Nanobody side-chain replacements against a Bacillaceae DUF1428 protein

The site on this DUF1428 domain-containing protein from Bacillaceae posed a mixed chemical problem. Its helices and strands carried aromatic and aliphatic side chains among amides and carboxylates, so a binder had to cover greasy surface while compensating polar groups for the water they lost. All structures and binding outcomes here were computed, not measured.

Target sequence: MYTTIYIYRVKRENVESFLDINEKASEIYLANGALEDNTYLADDISGDHGCSGLVDLIDIKDNEVVLFGQTVFRNKSHCEAVMKLVNDDEEINKLFNDMTEIIDLSKVVTASFIKAVN

Starting nanobody: EVQLVESGGGLVQPGGSLRLSCAASGFTISSYLMSWVRQAPGKGLEWIGRINQKGWTVYNPSLKSLVTISRDNSKNTLYLQMNSLRAEDTATYYCATDSGGLFAWLNFDYWGQGTTVTVSS

Backbone model:
């Protein structure tokens, strides 16, 4: 399994539009072969019991909502194949343009992971 | 074998214009999503814009009136046209292959070495 995660900081007035764009993009990712694509609202990110919270690692403004996104693929090769199809999709290009109008892309945290072998 | 080489940087007066080039070798530039990014001294990376395989462009809203991305497939070269340059546009400019999607621009597979633009009177 190969996965890419996203941490978003979205102004409160833009959360509804953000979620709408993400829902439409999710349909396109899944239609092109992504195994899963989900977006979650932050619940508890303050840390506890000696652990750091996400609030300790990123700068979150008072007017921002934190969300988590995750897309799952069979492996890195599958991810690359899916993303080539997604990136050529006309609606994805439009949704990306719409997204850049409502969020600061430089504040999106992203990382990719390979499932650890057991 | 895969390389991206940026050129065209230098010293320019405020209000001036500059065109940067990104020559690709080892792959066909029109088969990939390509981005321009910049990094001002002591700052983080700032995404400028991207061009997809079909030639469609999207720009950072704060820069879209000042920049134009184009591609010459016969030369396997990507371009960044910058106009009305300001001191705050002083940065190293990079082209990169772009993983795409809504947020994948920070996951570039290949980067150039960059070309430096200095805007000073």
């Amino acid at each position: 399994m190969y996965t890419t995660i996203y941490i978003y900081r979205v102004k409160r007035e833009n959360v509804e539009s953000f979620l709408d764009i993400n829902e439409k993009a999710s349909e396109i990712y899944l239609a092109n072969g992504a195994l899963e694509d989900n977006t979650y609202l932050a619940d508890d990110i303050s840390g506890d019991h000696g652990c750091s919270g996400l609030v300790d690692l990123i700068d979150i403004k008072d007017n921002e909502v934190v969300l988590f996104g995750q897309t799952v693929f069979r492996n890195k090769s599958h991810c690359e194949a899916v993303m080539k199809l997604v990136n050529d999709d006309e609606e994805i290009n439009k949704l990306f343009n719409d997204m850049t109008e409502i969020i600061d892309l430089s504040k999106v945290v992203t990382a990719s992971f390979i499932k650890a072998v057991n | 074998e895969v390389q991206l080489v940026e050129s065209g940087g230098g010293l320019v007066q405020p209000g001036g214009s500059l065109r940067l080039s990104c020559a690709a070798s080892g792959f066909t530039i029109s088969s990939y999503l390509m981005s321009w990014v910049r990094q001002a001294p002591g700052k983080g990376l700032e995404w400028i814009g991207r061009i997809n395989q079909k030639g469609w462009t999207v720009y950072n809203p704060s820069l879209k009136s000042l920049v134009t991305i184009s591609r010459d497939n016969s030369k396997n070269t990507l371009y960044l046209q910058m106009n009305s340059l300001r001191a705050e546009d002083t940065a190293t400019y990079y082209c990169a292959t772009d993983s795409g999607g809504l947020f994948a621009w920070l996951n570039f597979d290949y980067w150039g070495q960059g070309t430096t633009v200095t805007v000073s009177s």

Numbering ran sequentially along each chain, without an antibody scheme. In the starting model, the binder's CDR3 lay against the target's helices and strands, while CDR2 covered much of the target stretch from Asp88 to Asn97. Each trial was made from, and compared with, the best design so far, called the baseline.

1. Leu33→Ser replaced a CDR1 leucine that rested against target Asn87. The predicted effect was negative. The variant could not be placed reliably on the target, so its contacts offered no explanation.

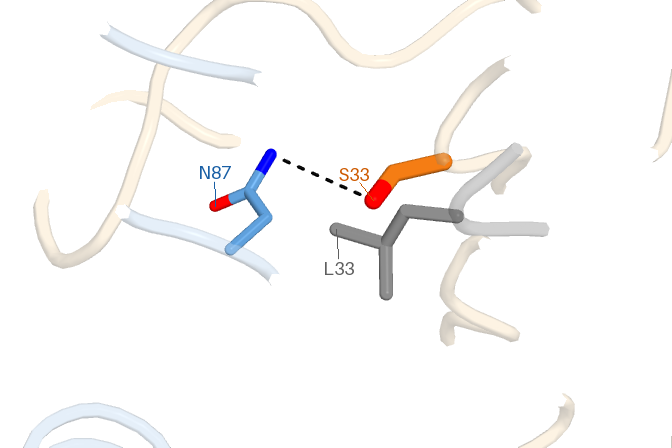
Leu33→Ser beside target Asn87, with the old side chain in gray, the new one in orange and target residues in blue. Each close-up shows one of several predicted models, with close polar atoms joined by dashes; some don't hold up in repeat predictions, and the text doesn't count them.

2. Leu102→Lys changed a CDR3 residue that touched target Ala25, Leu95 and Phe96 and made a backbone hydrogen bond to Tyr29. The variant ranked far higher and became the baseline. Lysine formed a salt bridge with target Asp37, hydrogen-bonded to Asn22 and lay along Tyr6, Ala25 and Tyr29, with backbone bonds to both tyrosines. Its long chain probably preserved packing while delivering a charge to the carboxylate. Binder Phe103 also shifted toward the helical patch that leucine had vacated.

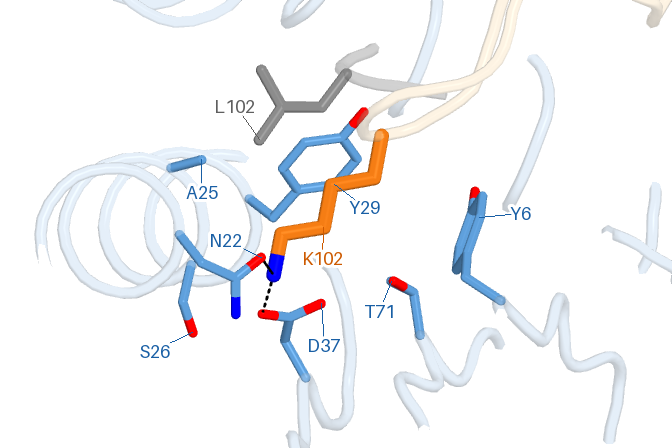
Leu102→Lys among target Tyr6, Asn22, Ala25, Tyr29 and Asp37.

3. Phe103→Arg replaced the neighboring ring, now seated against target Ile21, Asn22, Ala25, Leu95, Phe96 and Met99. This design ranked lower. Arginine reached target Tyr6, Tyr8 and Asn22 and made its own salt bridge with Asp37. A second cation for that carboxylate was probably poor compensation for leaving the hydrophobic pocket.

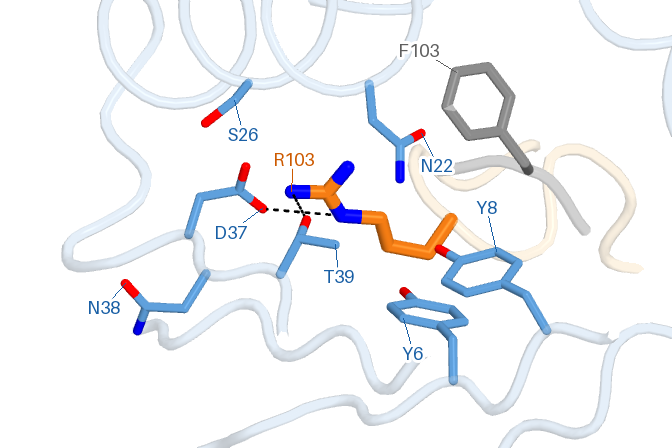
Phe103→Arg with target Tyr6, Tyr8, Asn22 and Asp37.

4. Arg50→Val shortened a CDR2 side chain that lay against target Phe96. The replacement had a negative predicted effect. Valine found no consistent partner, suggesting that arginine's reach mattered, even though binder Trp105 now touched the same ring.

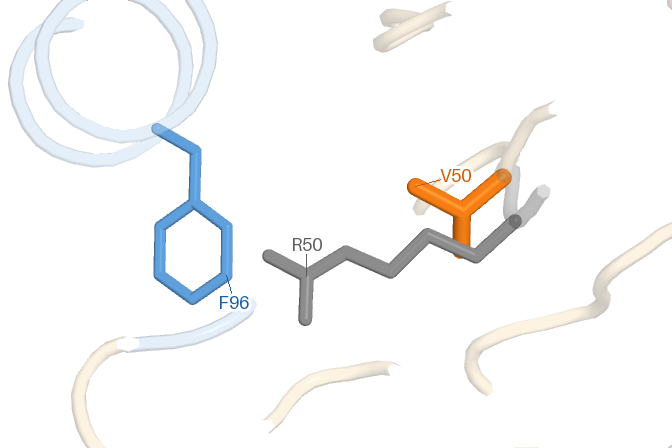
Arg50→Val near target Phe96.

5. Ser99→Asn altered a CDR3 residue whose backbone hydrogen-bonded to target Asn87. The ranking was essentially unchanged, and serine stayed. Asparagine made the same bond, as might be expected for a contact that did not use the side chain.

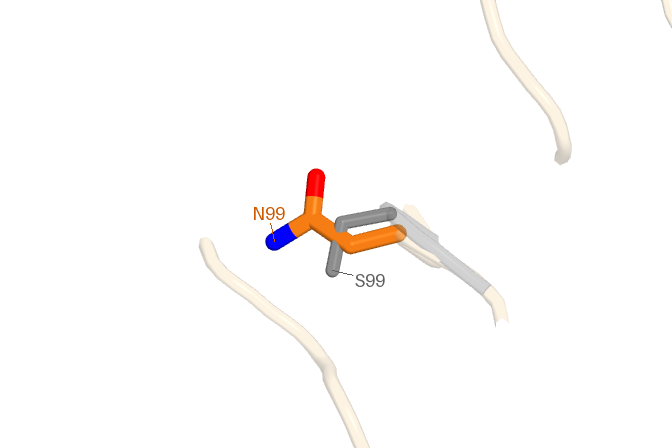
Ser99→Asn in the binder's CDR3.

6. Lys102→Pro removed the side chain that paired with target Asp37 and bonded to Asn22. The predicted effect was strongly negative. Proline touched only target Tyr29 and Ile92, without the salt bridge or either backbone bond. Its ring restricts the main chain and leaves no amide hydrogen, which may have compounded the loss of charge.

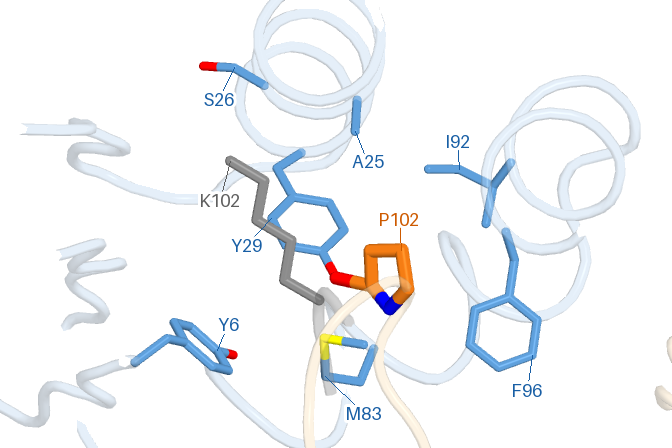
Lys102→Pro with target Tyr6, Tyr29, Ile92 and Phe96.

7. Lys102→His put an imidazole in place of the same partner of target Asp37. It ranked lower than the baseline. Histidine hydrogen-bonded to target Asn22 and Asp37 and made backbone bonds to Tyr6, Tyr8 and Tyr29, but formed no salt bridge. A shorter, mostly neutral side chain apparently could not match lysine's charge and reach.

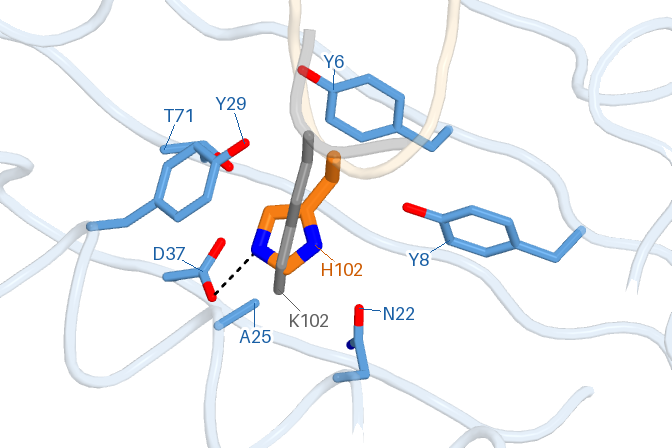
Lys102→His among target Tyr6, Tyr8, Asn22, Tyr29 and Asp37.

8. Phe103→Val exchanged the ring between target Ile21, Ala25, Leu95 and Phe96 for a small branched group. The predicted effect was negative. Valine settled against target Tyr6, Leu105 and Val108 instead, probably because it was too short to fill the helical pocket.

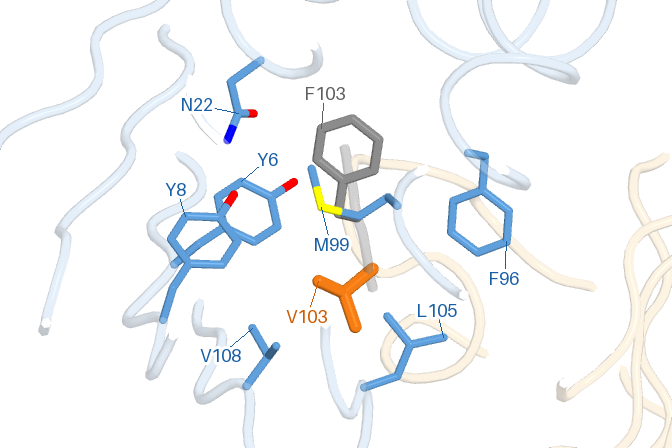
Phe103→Val with target Tyr6, Phe96, Met99, Leu105 and Val108.

9. Leu33→Phe enlarged a residue that only grazed target Asn87 in this baseline. The design ranked far lower. The ring did pack against that asparagine, but binder Ser99 lost its bond to it, and binder Gln53 lost its bonds to target Asp88. The added bulk may have displaced these neighbors. With serine also ranking lower, leucine seemed a suitable intermediate size.

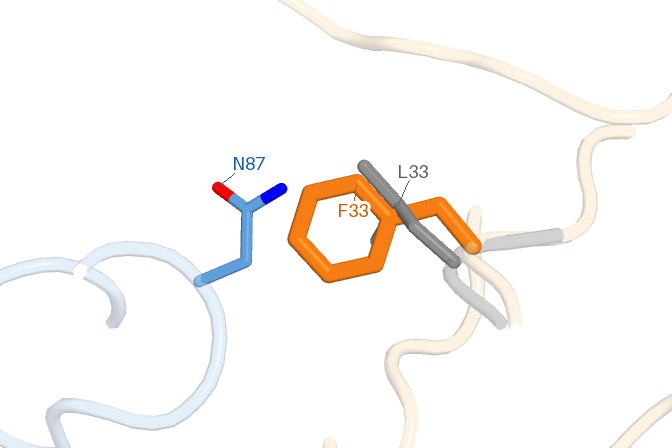
Leu33→Phe beside target Asn87.

10. Phe103→Tyr added a hydroxyl to the ring that contacted target Ile21, Ala25, Leu95 and their neighbors. The result was a lower rank. Tyrosine hydrogen-bonded to target Asn22 and touched Tyr8 and Met99, giving up most of the original pocket contacts. Satisfying the hydroxyl probably drew the ring away from its nonpolar seat.

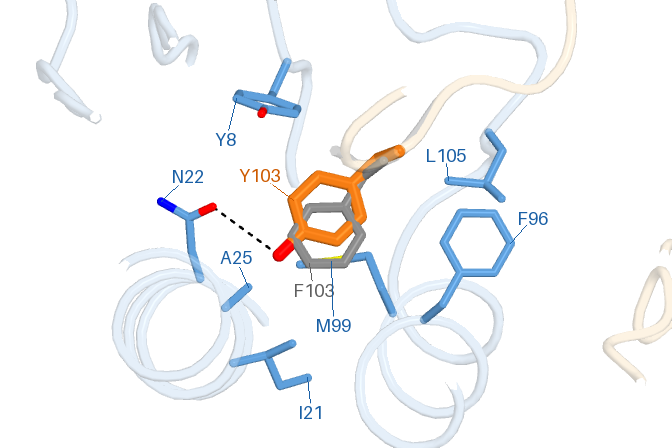
Phe103→Tyr with target Tyr8, Ile21, Asn22 and Met99.

11. Gly100→Val added a side chain where CDR3 lightly brushed target Met83 and Asn87. Its predicted effect was negative. Valine reached target Phe96, but hydrogen bonds from binder Gln53 to target Asp88 and from binder Ser99 to target Asn87 disappeared. The loop may have needed glycine's small size or backbone freedom.

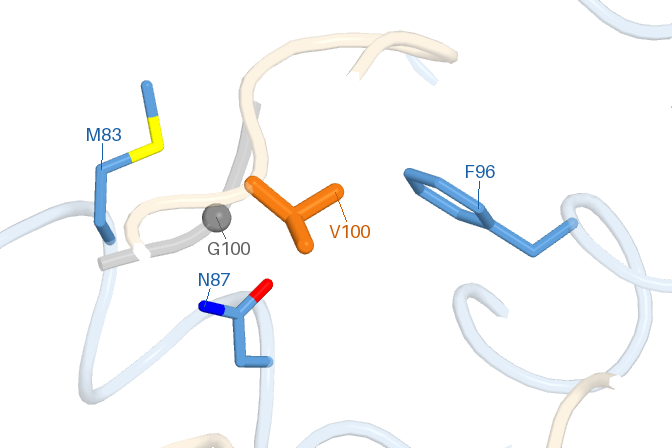
Gly100→Val near target Met83, Asn87 and Phe96.

12. Gln53→Ser trimmed a CDR2 residue that packed against target Asp88 and bonded to it through both backbone and side chain. This variant ranked higher and was carried forward. Serine kept both bonds, perhaps at a lower cost in side-chain flexibility. Elsewhere, binder Leu106 gained contact with target Thr110, while binder Lys54 lost its bond to the backbone of target Asp88.

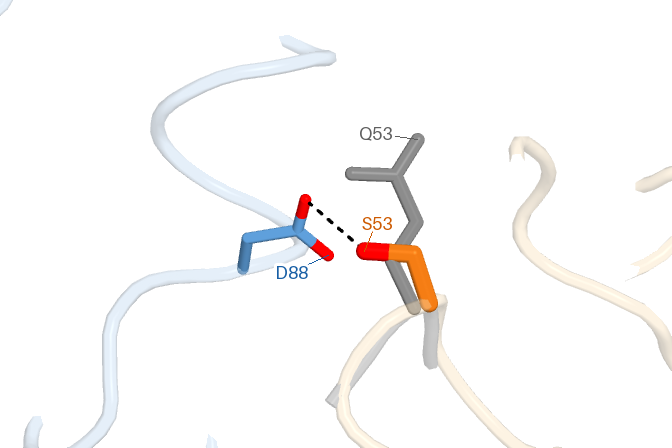
Gln53→Ser beside target Asp88.

13. Ser99→Lys placed a charge on the residue whose main chain bonded to target Asn87. The predicted effect was about neutral, so the baseline stood. The bond persisted, and the like charge of nearby target Lys76 brought no evident penalty, again suggesting that the backbone did the work here.

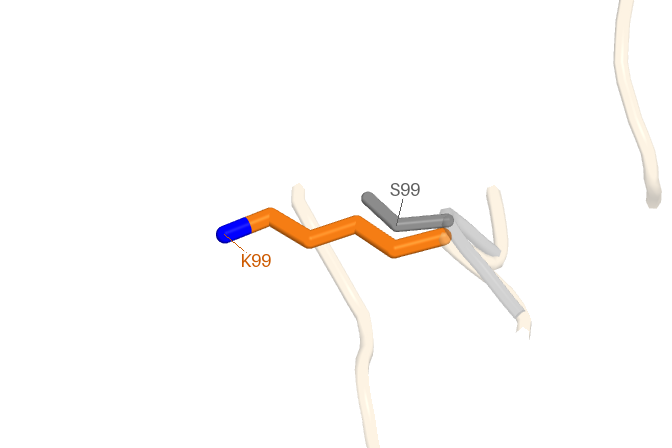
Ser99→Lys in the binder's CDR3.

14. Phe103→Leu substituted an aliphatic group for the ring touching target Ile21, Asn22, Ala25, Leu95, Phe96 and Met99. It ranked far lower. Leucine retained all those partners except Asn22, so its own contacts hardly explained the size of the drop. Backbone bonds from binder Ser53, Thr57 and Lys102 to target Asp88, Asn97 and Tyr8, respectively, were lost, hinting at a wider shift in the pose.

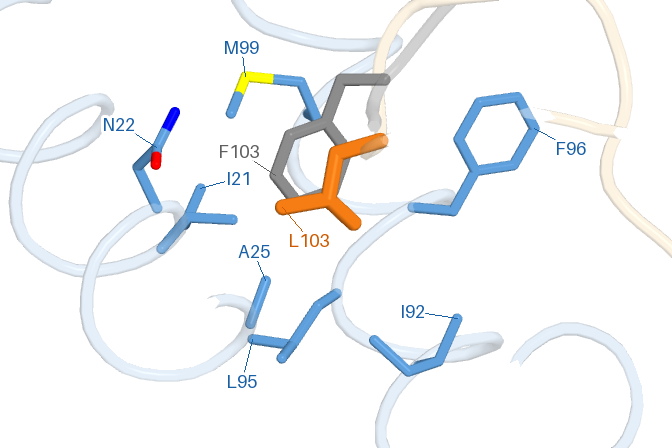
Phe103→Leu among target Ile21, Ala25, Leu95, Phe96 and Met99.

15. Phe103→Tyr was repeated on the baseline containing Ser53, where phenylalanine occupied the same helical pocket. Again the predicted effect was negative. Tyrosine bonded to target Asn22 and touched Tyr8, Phe96 and Met99, but left Ile21, Ala25 and Leu95. The three backbone bonds lost with leucine went too, so the hydroxyl apparently cost more than it supplied.

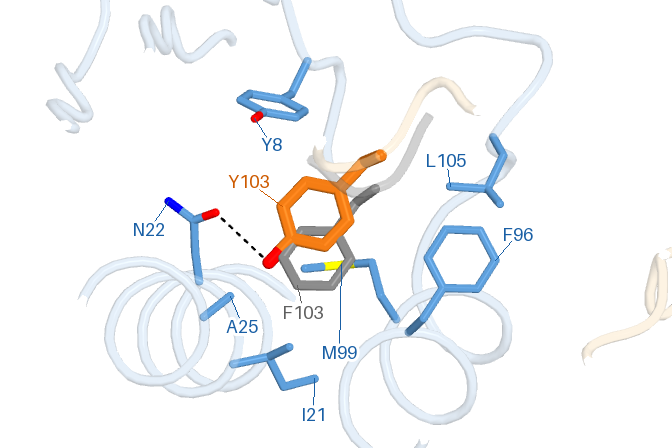
Phe103→Tyr with target Tyr8, Asn22, Phe96 and Met99.

16. Lys102→Val replaced the residue that paired with target Asp37 and now made backbone bonds to Tyr6, Tyr8 and Tyr29. Valine ranked lower. Of those bonds it kept only the one to target Tyr29, and it turned toward Ala25, Ile92, Leu95, Phe96 and Met99. Besides losing the salt bridge, it probably competed for space with binder Phe103, which lost contact with target Ile21.

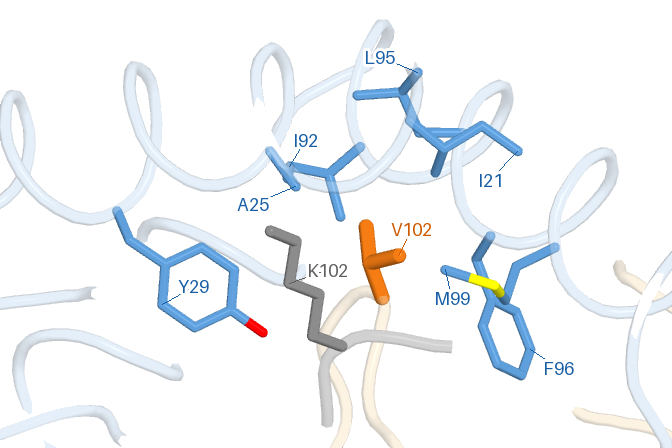
Lys102→Val, with the old binder laid onto the new pose, near target Ala25, Tyr29, Leu95 and Phe96.

17. Trp105→Val reduced a bulky CDR3 residue that leaned on target Leu105 and Ser106. The predicted effect was positive, making this the baseline. Valine kept both contacts and added a main-chain-to-main-chain hydrogen bond with target Leu105, plausibly because the smaller group let the backbones approach. Binder Leu106 moved from target Thr110 to Ser106, and binder Lys102 lost its bond to target Asn22.

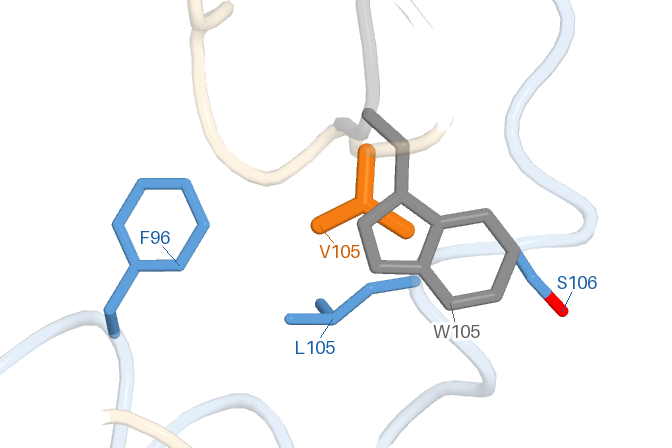
Trp105→Val with target Phe96, Leu105 and Ser106.

18. Asn52→Lys changed a CDR2 amide that hydrogen-bonded to the backbone of target Asn87. The variant ranked far lower. Lysine made only glancing contact with target Asn87, Ile92 and Asn93. Binder Ser53 also lost its backbone bond to target Asp88, as did binder Thr57 to target Asn93 and Asn97. The compact asparagine had probably helped seat this whole loop.

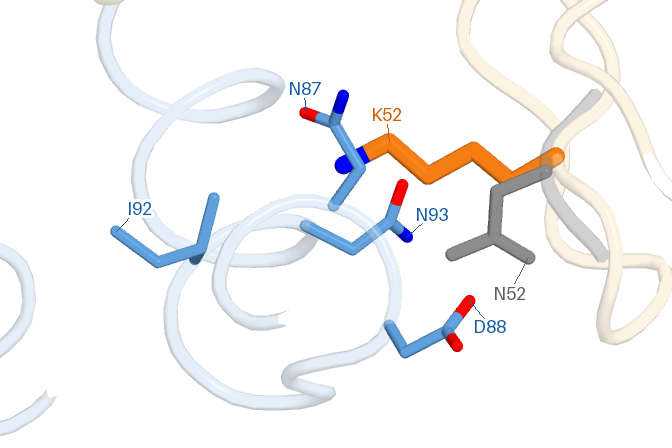
Asn52→Lys near target Asn87, Asp88, Ile92 and Asn93.

19. Lys54→His exchanged a CDR2 side chain that rested on target Asp88. The rank stayed about level, and lysine was retained. Histidine made the same contact, and since this baseline had no salt bridge there, the charge probably mattered little.

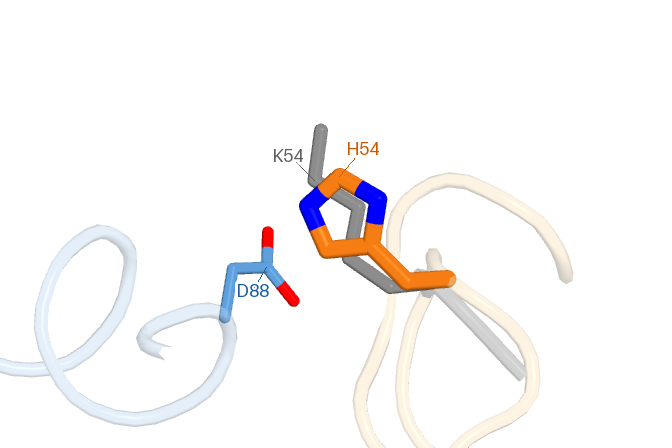
Lys54→His beside target Asp88.

The best design came from trial 17 and combined Leu102→Lys, Gln53→Ser and Trp105→Val. It ranked far higher than the start, and its interface was predicted with confidence.

Final nanobody: EVQLVESGGGLVQPGGSLRLSCAASGFTISSYLMSWVRQAPGKGLEWIGRINSKGWTVYNPSLKSLVTISRDNSKNTLYLQMNSLRAEDTATYYCATDSGGKFAVLNFDYWGQGTTVTVSS

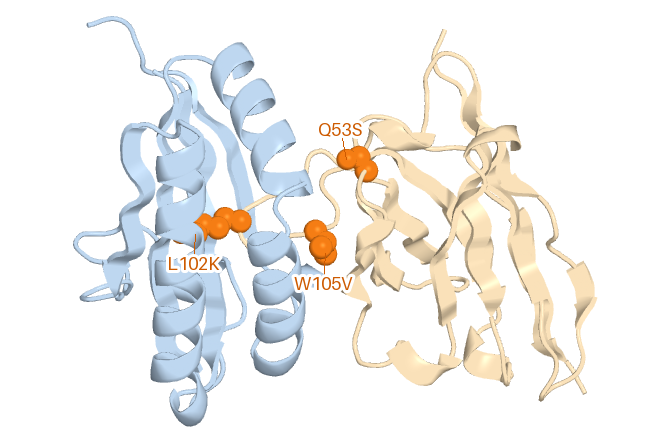
The final complex, with the target in pale blue, the binder in pale orange and side chains that differed from the start as orange spheres.

The predictions favored a division of labor in CDR3. Binder position 102 did best with a long cation that reached target Asp37 while its backbone bonded to the nearby tyrosines. Position 103 did best with phenylalanine in the pocket formed by target Ile21, Ala25, Leu95, Phe96 and Met99. At binder position 105, compact valine was preferred to tryptophan and came with a backbone bond to target Leu105.

Around that core, the models favored short polar side chains at binder positions 52 and 53, facing target Asn87 and Asp88, along with the reach of binder Arg50 toward target Phe96. Binder positions 54 and 99 tolerated the replacements tried. The predictions argued against removing the charge at binder position 102, putting smaller or more polar groups at 103, and swapping Leu33 for a small polar or aromatic residue. They also disfavored added bulk at 52 or 100, where it came at the expense of neighboring hydrogen bonds.